A proline, set in a loop beside an asparagine and a lysine, marks the site this antibody Fv addresses on ejaculatory bulb-specific protein 3 from Obtectomera. Every structure and outcome here is a model's prediction, and none is a laboratory measurement.

Target: MNVDDVISNRRLLIAYVKCVLEKGRCTPEGKELKSHITEALQSGCDKCTDRQRRSIRKVIKHLIHNENNYWNQLVNMYDPNKIYSKMYERELGTI

Starting design: VH: QVQLKQSDAELVKPGASVKISCKASGYTSTRIPMHWVKQKPEQGLDWIGYIIAGYDLIKYNEKFKDKVTLTADKSSSTASMHLNSLTSEDSAVYFCKRYKKLIAYWGQGTTLTVSS VL: DILMTQSHKFMSTSVGDRVSITCKASQDISNNLAWYQQKPGRSPKVLIYSASRRNTGVPDRFTGSGSGTDFTLTISNVQSEDLTDYFCQQSYNEQDTFGVGTKLELK

This is the structural model for those sequences.
Amino acid sequence: MNVDDVISNRRLLIAYVKCVLEKGRCTPEGKELKSHITEALQSGCDKCTDRQRRSIRKVIKHLIHNENNYWNQLVNMYDPNKIYSKMYERELGTI
Amino acid sequence: QVQLKQSDAELVKPGASVKISCKASGYTSTRIPMHWVKQKPEQGLDWIGYIIAGYDLIKYNEKFKDKVTLTADKSSSTASMHLNSLTSEDSAVYFCKRYKKLIAYWGQGTTLTVSS
Amino acid sequence: DILMTQSHKFMSTSVGDRVSITCKASQDISNNLAWYQQKPGRSPKVLIYSASRRNTGVPDRFTGSGSGTDFTLTISNVQSEDLTDYFCQQSYNEQDTFGVGTKLELK
């Protein structure tokens, strides 16, 4: 998955985010994003490779800055008590 | 698949201390929180706090911070809750629980009876 | 703190009826609400998460609705095994808080 292409195409990004929110169909790329966002919001990407971790952090940064409503929906769905989302917001919200 | 097994029921005297343990299997990462909950009959459920062993991060409900100490042993996937200076108000069923996604999986509960 | 209020401690019903159990949050919690069933001597079982999403294996007669502050668990076609305790839980902020529960009893 080329995360730079996804971030630059808002309609594609939103389709993937809707897949992750279980509000739309999932392509194979959408399923891949879903697994990484889930891992990020539930364990801080504990099982991720370094490449996967860098890629998902780019997506998260973009969502925090440019799609905050969808970011909040993802947080509400996957991160009870907002443990990991607050860590990401603190780390990535000022860059 | 997610399984949380708690230590056996305890009968203790006022003023004593007790340690309740919770061993996780089937979904075990040091970066996943273990929550603790107190249930008294007719009084409902109180959230005690959580521990994330891999970050040495503990969050307490202020109501319990002087009563409870949470610890975790990474190598055995076991979280423990220590209650001090026991009184009859501490008699309850204590649960550990852990989220996988948004689904909370609960231990079987540990009944603590503080009898004078 | 976010207070979760269930206004009815007890509700009477008959097998085959439709009942609705309510839960009110003291502030907007979006859809961060779960419904639990708890039988005597057992651990709570998640029925509904994210206010309206049914957990795997939960019969479709259990329906969750609402968002924000007002939430409802609806049981259609009540079965005898449904005559037990139900409570809500929020996980919107750093703490979990719970409603005190509603006991569903046979009329």

HC and LC mark the binder's heavy and light chains, each numbered sequentially; residues without either tag belong to the target. Each candidate is built on the template, the best design so far, and compared with it.

What happens on changing LC serine 91 to glycine? The serine rests against Pro80 and shares a backbone hydrogen bond with Asn81.

Result: This is predicted to diminish binding sharply, and no reliable pose emerges. Glycine may leave the loop too flexible.

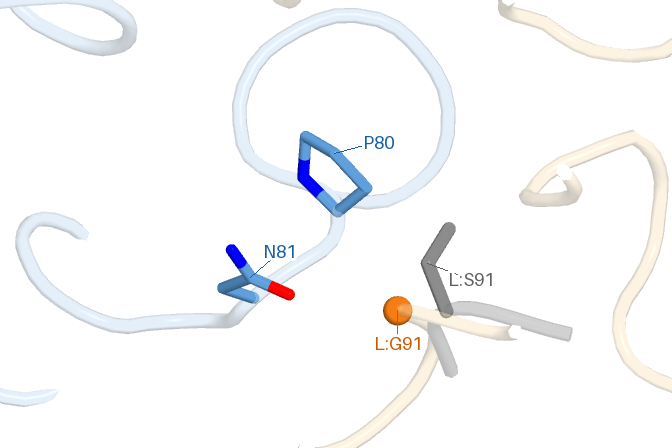
LC serine 91 to glycine near Pro80 and Asn81, with the old side chain gray, the new orange and target residues blue. In every panel, a dashed line is a polar contact in that particular model; some don't hold up in repeat predictions, and the text doesn't count them.

How about HC tyrosine 50 to aspartate, where the ring lies against Ile83?

Result: Predicted binding falls steeply, with no dependable pose. A short, charged side chain is probably a poor partner for hydrophobic isoleucine.

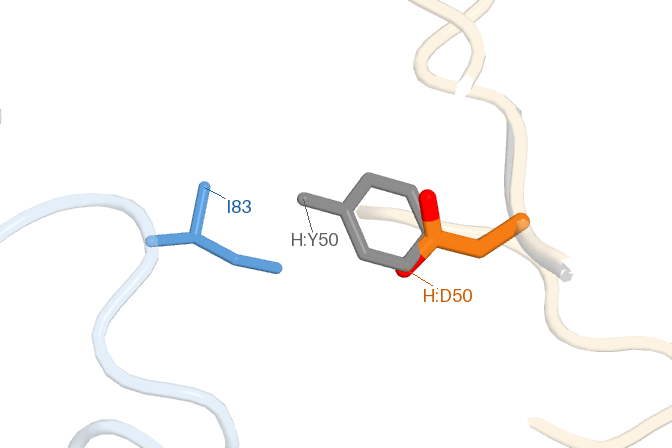
HC tyrosine 50 to aspartate near Ile83, overlaid on the template's pose.

What follows from HC arginine 31 to glycine? The arginine contacts Ser43, forms a salt bridge with Asp46 and makes a backbone hydrogen bond to Tyr84.

Result: The substitution is predicted to diminish binding greatly, leaving the pose uncertain. Losing both reach and charge likely matters.

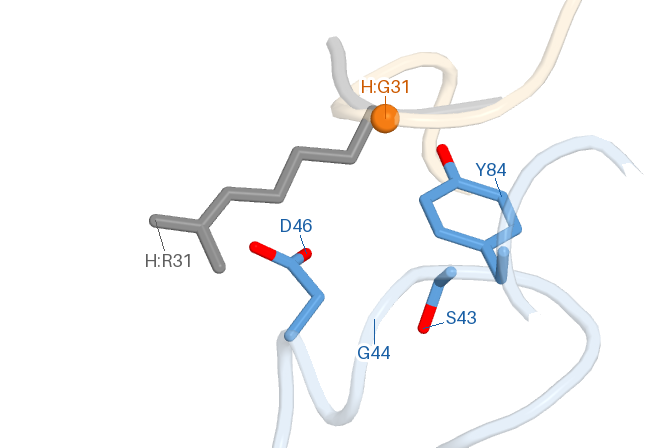
HC arginine 31 to glycine near Ser43, Gly44, Asp46 and Tyr84, overlaid on the template's pose.

What if HC serine 29 to glutamate accompanies LC serine 91 to threonine? The first serine hydrogen-bonds to Asp46; the second meets Pro80 and Asn81.

Result: Modelled binding drops heavily, and the complex cannot be placed reliably. Glutamate could repel Asp46 or threonine could crowd Pro80; their effects cannot be separated.

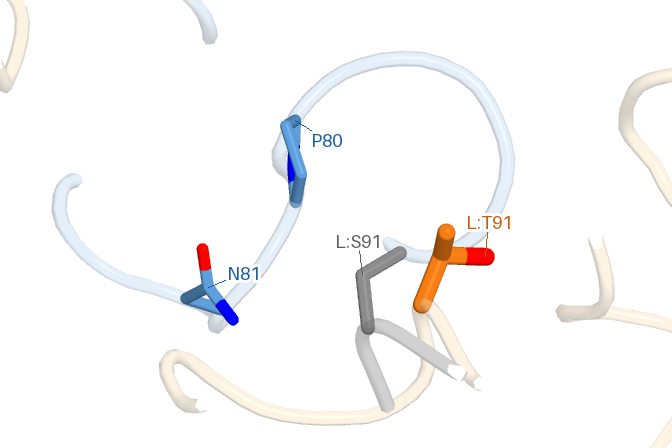
LC serine 91 to threonine near Pro80 and Asn81, overlaid on the template's pose.

What does LC tyrosine 92 to methionine do, given the tyrosine's backbone hydrogen bond to Lys82?

Result: It is predicted to diminish binding. Methionine only grazes Pro80 and Asn81. Despite gains elsewhere, LC Ser91 and HC Tyr99 leave Pro80, suggesting that the ring helps seat the binder.

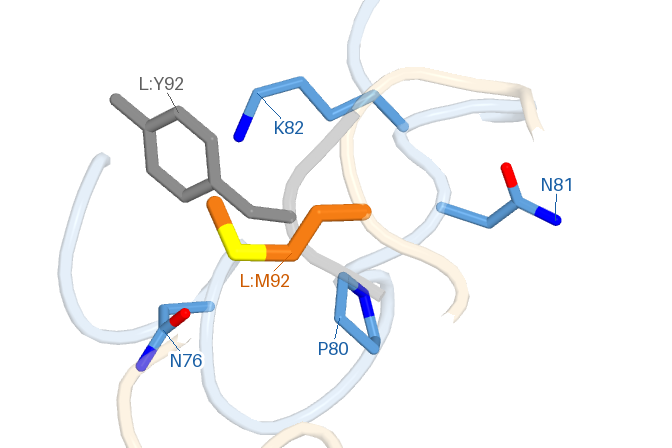
LC tyrosine 92 to methionine near Asn76, Pro80, Asn81 and Lys82.

And LC tyrosine 92 to glutamate, at that same contact with Lys82?

Result: Expected binding is much diminished. Glutamate forms a salt bridge with Lys82, but the pose shifts, parting LC Arg53 from Glu22 and LC Ser91 from Pro80. The new charge pair apparently cannot replace the ring's support.

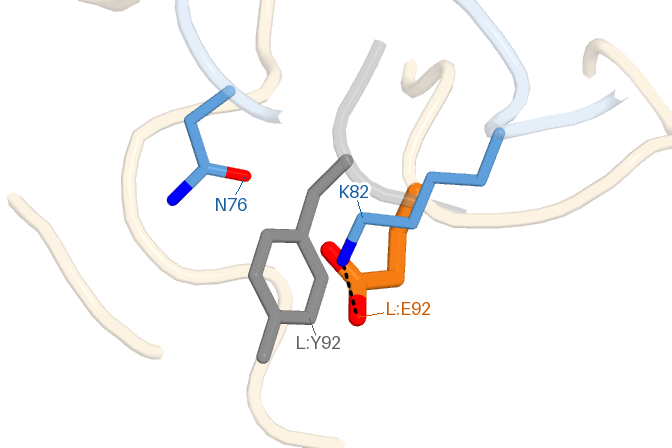
LC tyrosine 92 to glutamate near Asn76 and Lys82.

How does HC tyrosine 99 to phenylalanine fare, where the ring leans on Pro80?

Result: Removing the hydroxyl is predicted to diminish binding. The Pro80 contact survives, but HC Arg31 loses its salt bridge with Asp46 and HC Tyr55 leaves Tyr84. The local contacts do not explain these distant changes.

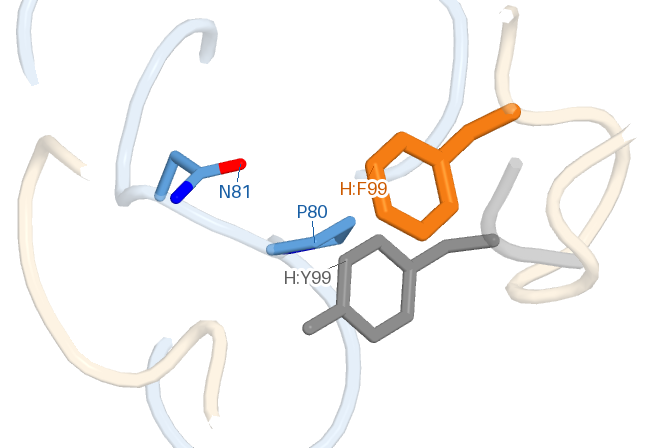
HC tyrosine 99 to phenylalanine near Pro80 and Asn81.

What comes of pairing HC proline 33 to alanine with HC isoleucine 103 to valine? The proline touches Ile83, while the isoleucine has no lasting target contact.

Result: The pair is predicted to boost binding and becomes the template. HC Ala33 makes a backbone hydrogen bond to Tyr84, plausibly using the amide hydrogen that proline lacks, and HC Leu57 reaches Met87. HC Val103 still has no regular partner, but neither substitution can be credited alone.

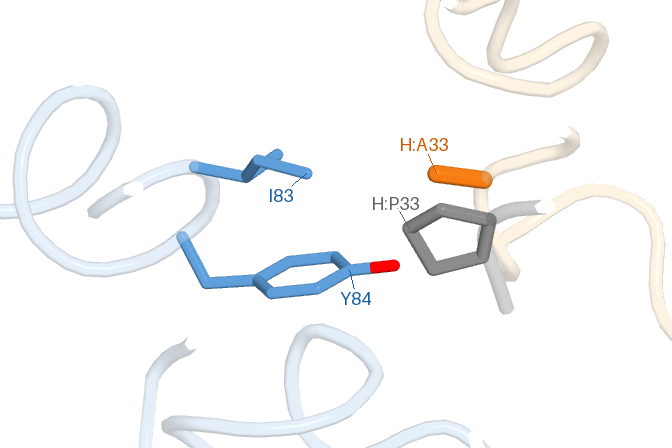
HC proline 33 to alanine near Ile83 and Tyr84.

What about HC tyrosine 55 to phenylalanine, at a ring that sits against Met87?

Result: A large loss of binding is predicted. Met87 stays in contact, but HC Tyr99 leaves Pro80, and hydrogen bonds to Asn76 and Asn81 disappear. The hydroxyl may help orient the binder.

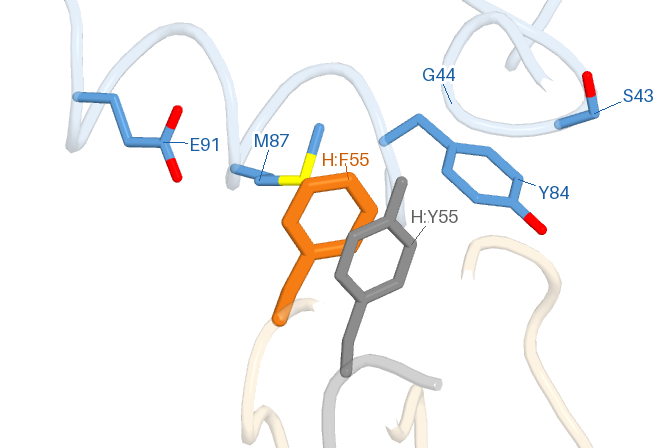
HC tyrosine 55 to phenylalanine near Ser43, Gly44, Tyr84, Met87 and Glu91.

What is the effect of LC serine 91 to tyrosine, at the contact with Pro80 and Asn81?

Result: This is predicted to diminish binding severely. Tyrosine finds no stable partner, and LC Asn32 loses its hydrogen bond to the Asn76 backbone. Taken with glycine, this suggests a snug position suited to serine.

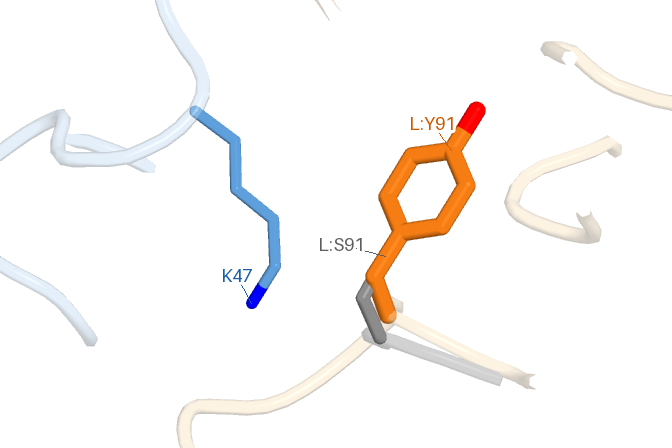
LC serine 91 to tyrosine near Lys47, with the template overlaid on the new pose.

Where does HC histidine 35 to threonine lead? The histidine just brushes Asn81 and Ile83.

Result: Computed binding declines sharply, without a trustworthy pose. Such light contacts hardly explain it; histidine may support the surrounding loops.

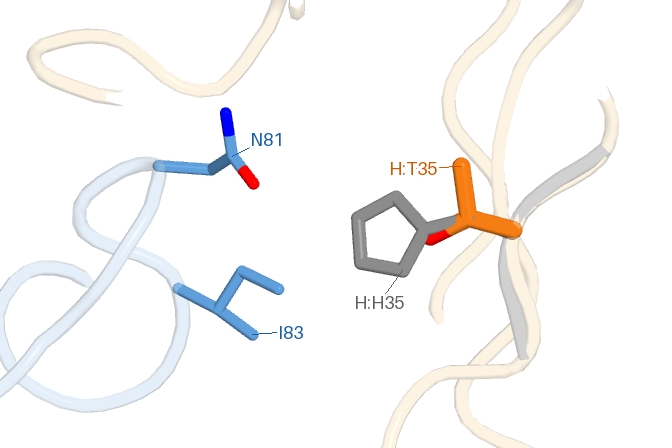
HC histidine 35 to threonine near Asn81 and Ile83, overlaid on the template's pose.

What if HC arginine 31 to asparagine joins HC lysine 101 to asparagine? The arginine pairs with Asp46, bonds to Tyr84 through its backbone and lies near the similarly charged Arg53; the lysine skims Gln42.

Result: Together they are predicted to diminish binding greatly. HC Asn31 hydrogen-bonds to Asp46 and keeps the Tyr84 bond, while HC Asn101 still skims Gln42. The lost salt bridge is a plausible cause, though not an isolated one.

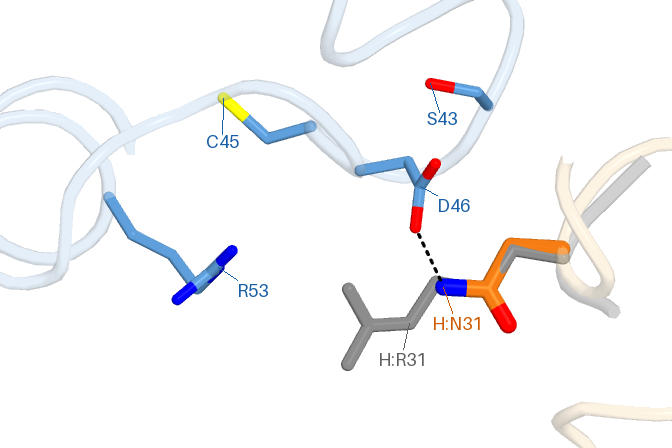
HC arginine 31 to asparagine near Ser43, Cys45, Asp46 and Arg53.

How does the interface take HC alanine 33 to tyrosine, where the backbone bonds to Tyr84?

Result: Predicted binding plunges, and no convincing pose remains. There is probably too little room for a large ring.

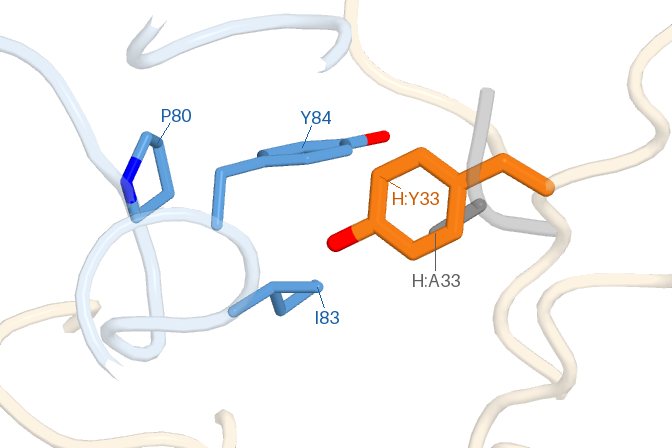
HC alanine 33 to tyrosine near Pro80, Ile83 and Tyr84, overlaid on the template's pose.

What happens with LC aspartate 96 to serine? The aspartate hydrogen-bonds to Asn81.

Result: This is predicted to boost binding and becomes the template. Serine only brushes Asn81, while LC Glu94 gains a backbone hydrogen bond with it. Shedding a charge that is costly to bury may let the loops settle together.

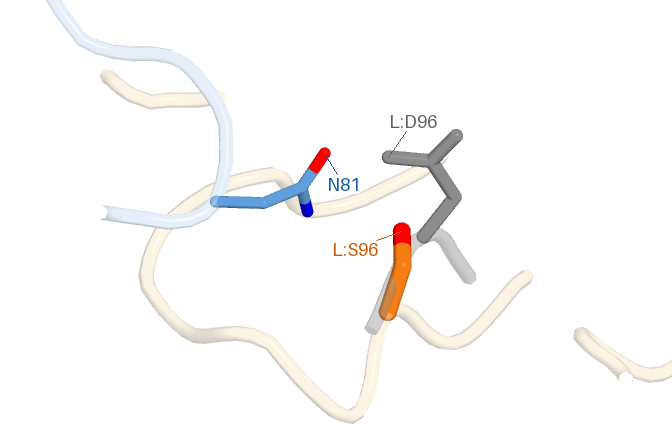
LC aspartate 96 to serine near Asn81.

What about HC tyrosine 50 to methionine, at the contact with Ile83?

Result: Predicted binding is essentially unchanged, so the template stays. Methionine keeps that contact, and LC Ser96 gains a hydrogen bond to Asn81. Given the aspartate outcome, hydrophobic bulk seems to matter here more than aromaticity.

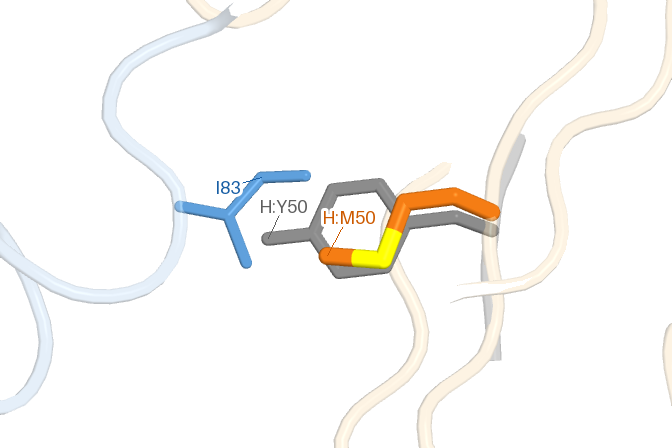
HC tyrosine 50 to methionine near Ile83.

What follows when HC alanine 33 to tryptophan accompanies HC tyrosine 55 to glutamine? The alanine's backbone bonds to Tyr84; the tyrosine touches Met87 and hydrogen-bonds to the backbones of Ser43 and Gly44.

Result: The combination is predicted to diminish binding drastically, with no credible pose. Crowding by tryptophan and loss of the tyrosine's contacts could each contribute.

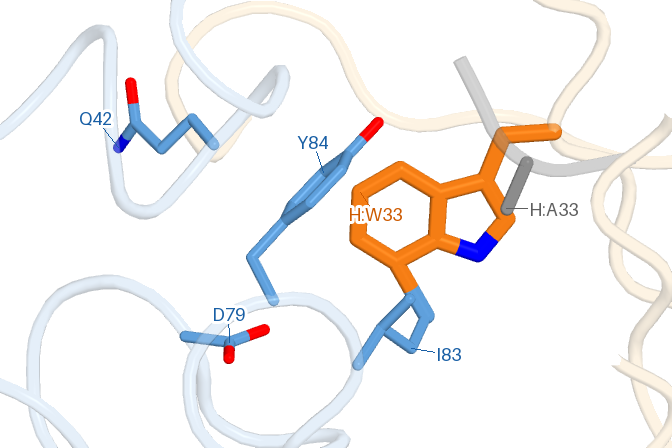
HC alanine 33 to tryptophan near Gln42, Asp79, Ile83 and Tyr84.

The best design overall carries HC Ala33, HC Val103 and LC Ser96. Its interface is modelled with confidence, and its predicted binding is far better than the starting design's.

Final design: VH: QVQLKQSDAELVKPGASVKISCKASGYTSTRIAMHWVKQKPEQGLDWIGYIIAGYDLIKYNEKFKDKVTLTADKSSSTASMHLNSLTSEDSAVYFCKRYKKLVAYWGQGTTLTVSS VL: DILMTQSHKFMSTSVGDRVSITCKASQDISNNLAWYQQKPGRSPKVLIYSASRRNTGVPDRFTGSGSGTDFTLTISNVQSEDLTDYFCQQSYNEQSTFGVGTKLELK

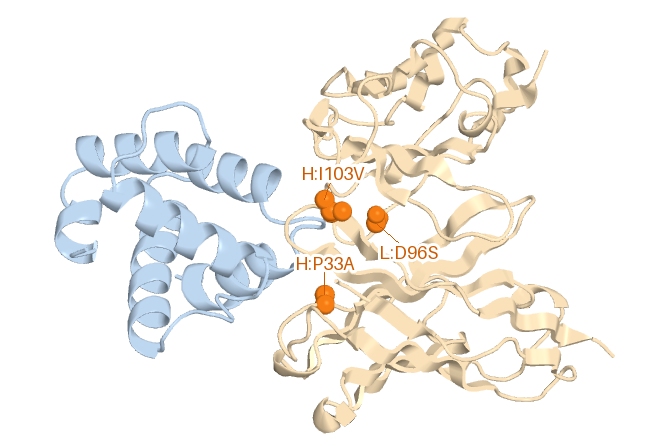
The final complex, with the target pale blue, the binder pale orange and side chains that differ from the start as orange spheres.

The predictions favor a close fit around Pro80, Asn81 and Lys82, with serine at LC 91, tyrosines at LC 92 and HC 99, and the backbone of LC 91 to 94 supplying hydrogen bonds. Beside Asn81, neutral serine at LC 96 is preferred to aspartate. Ile83 suits a sizeable hydrophobic partner at HC 50, Tyr84 a small residue with a free backbone amide at HC 33, and Met87 a tyrosine at HC 55. The favored design also keeps HC Arg31 beside Asp46, LC Arg53 paired with Glu22, and HC His35 in place.

The predictions argue against large rings at HC 33 or LC 91, glycine at HC 31 or LC 91, acids at HC 50 or LC 92, and stripping the hydroxyl from HC Tyr55 or HC Tyr99.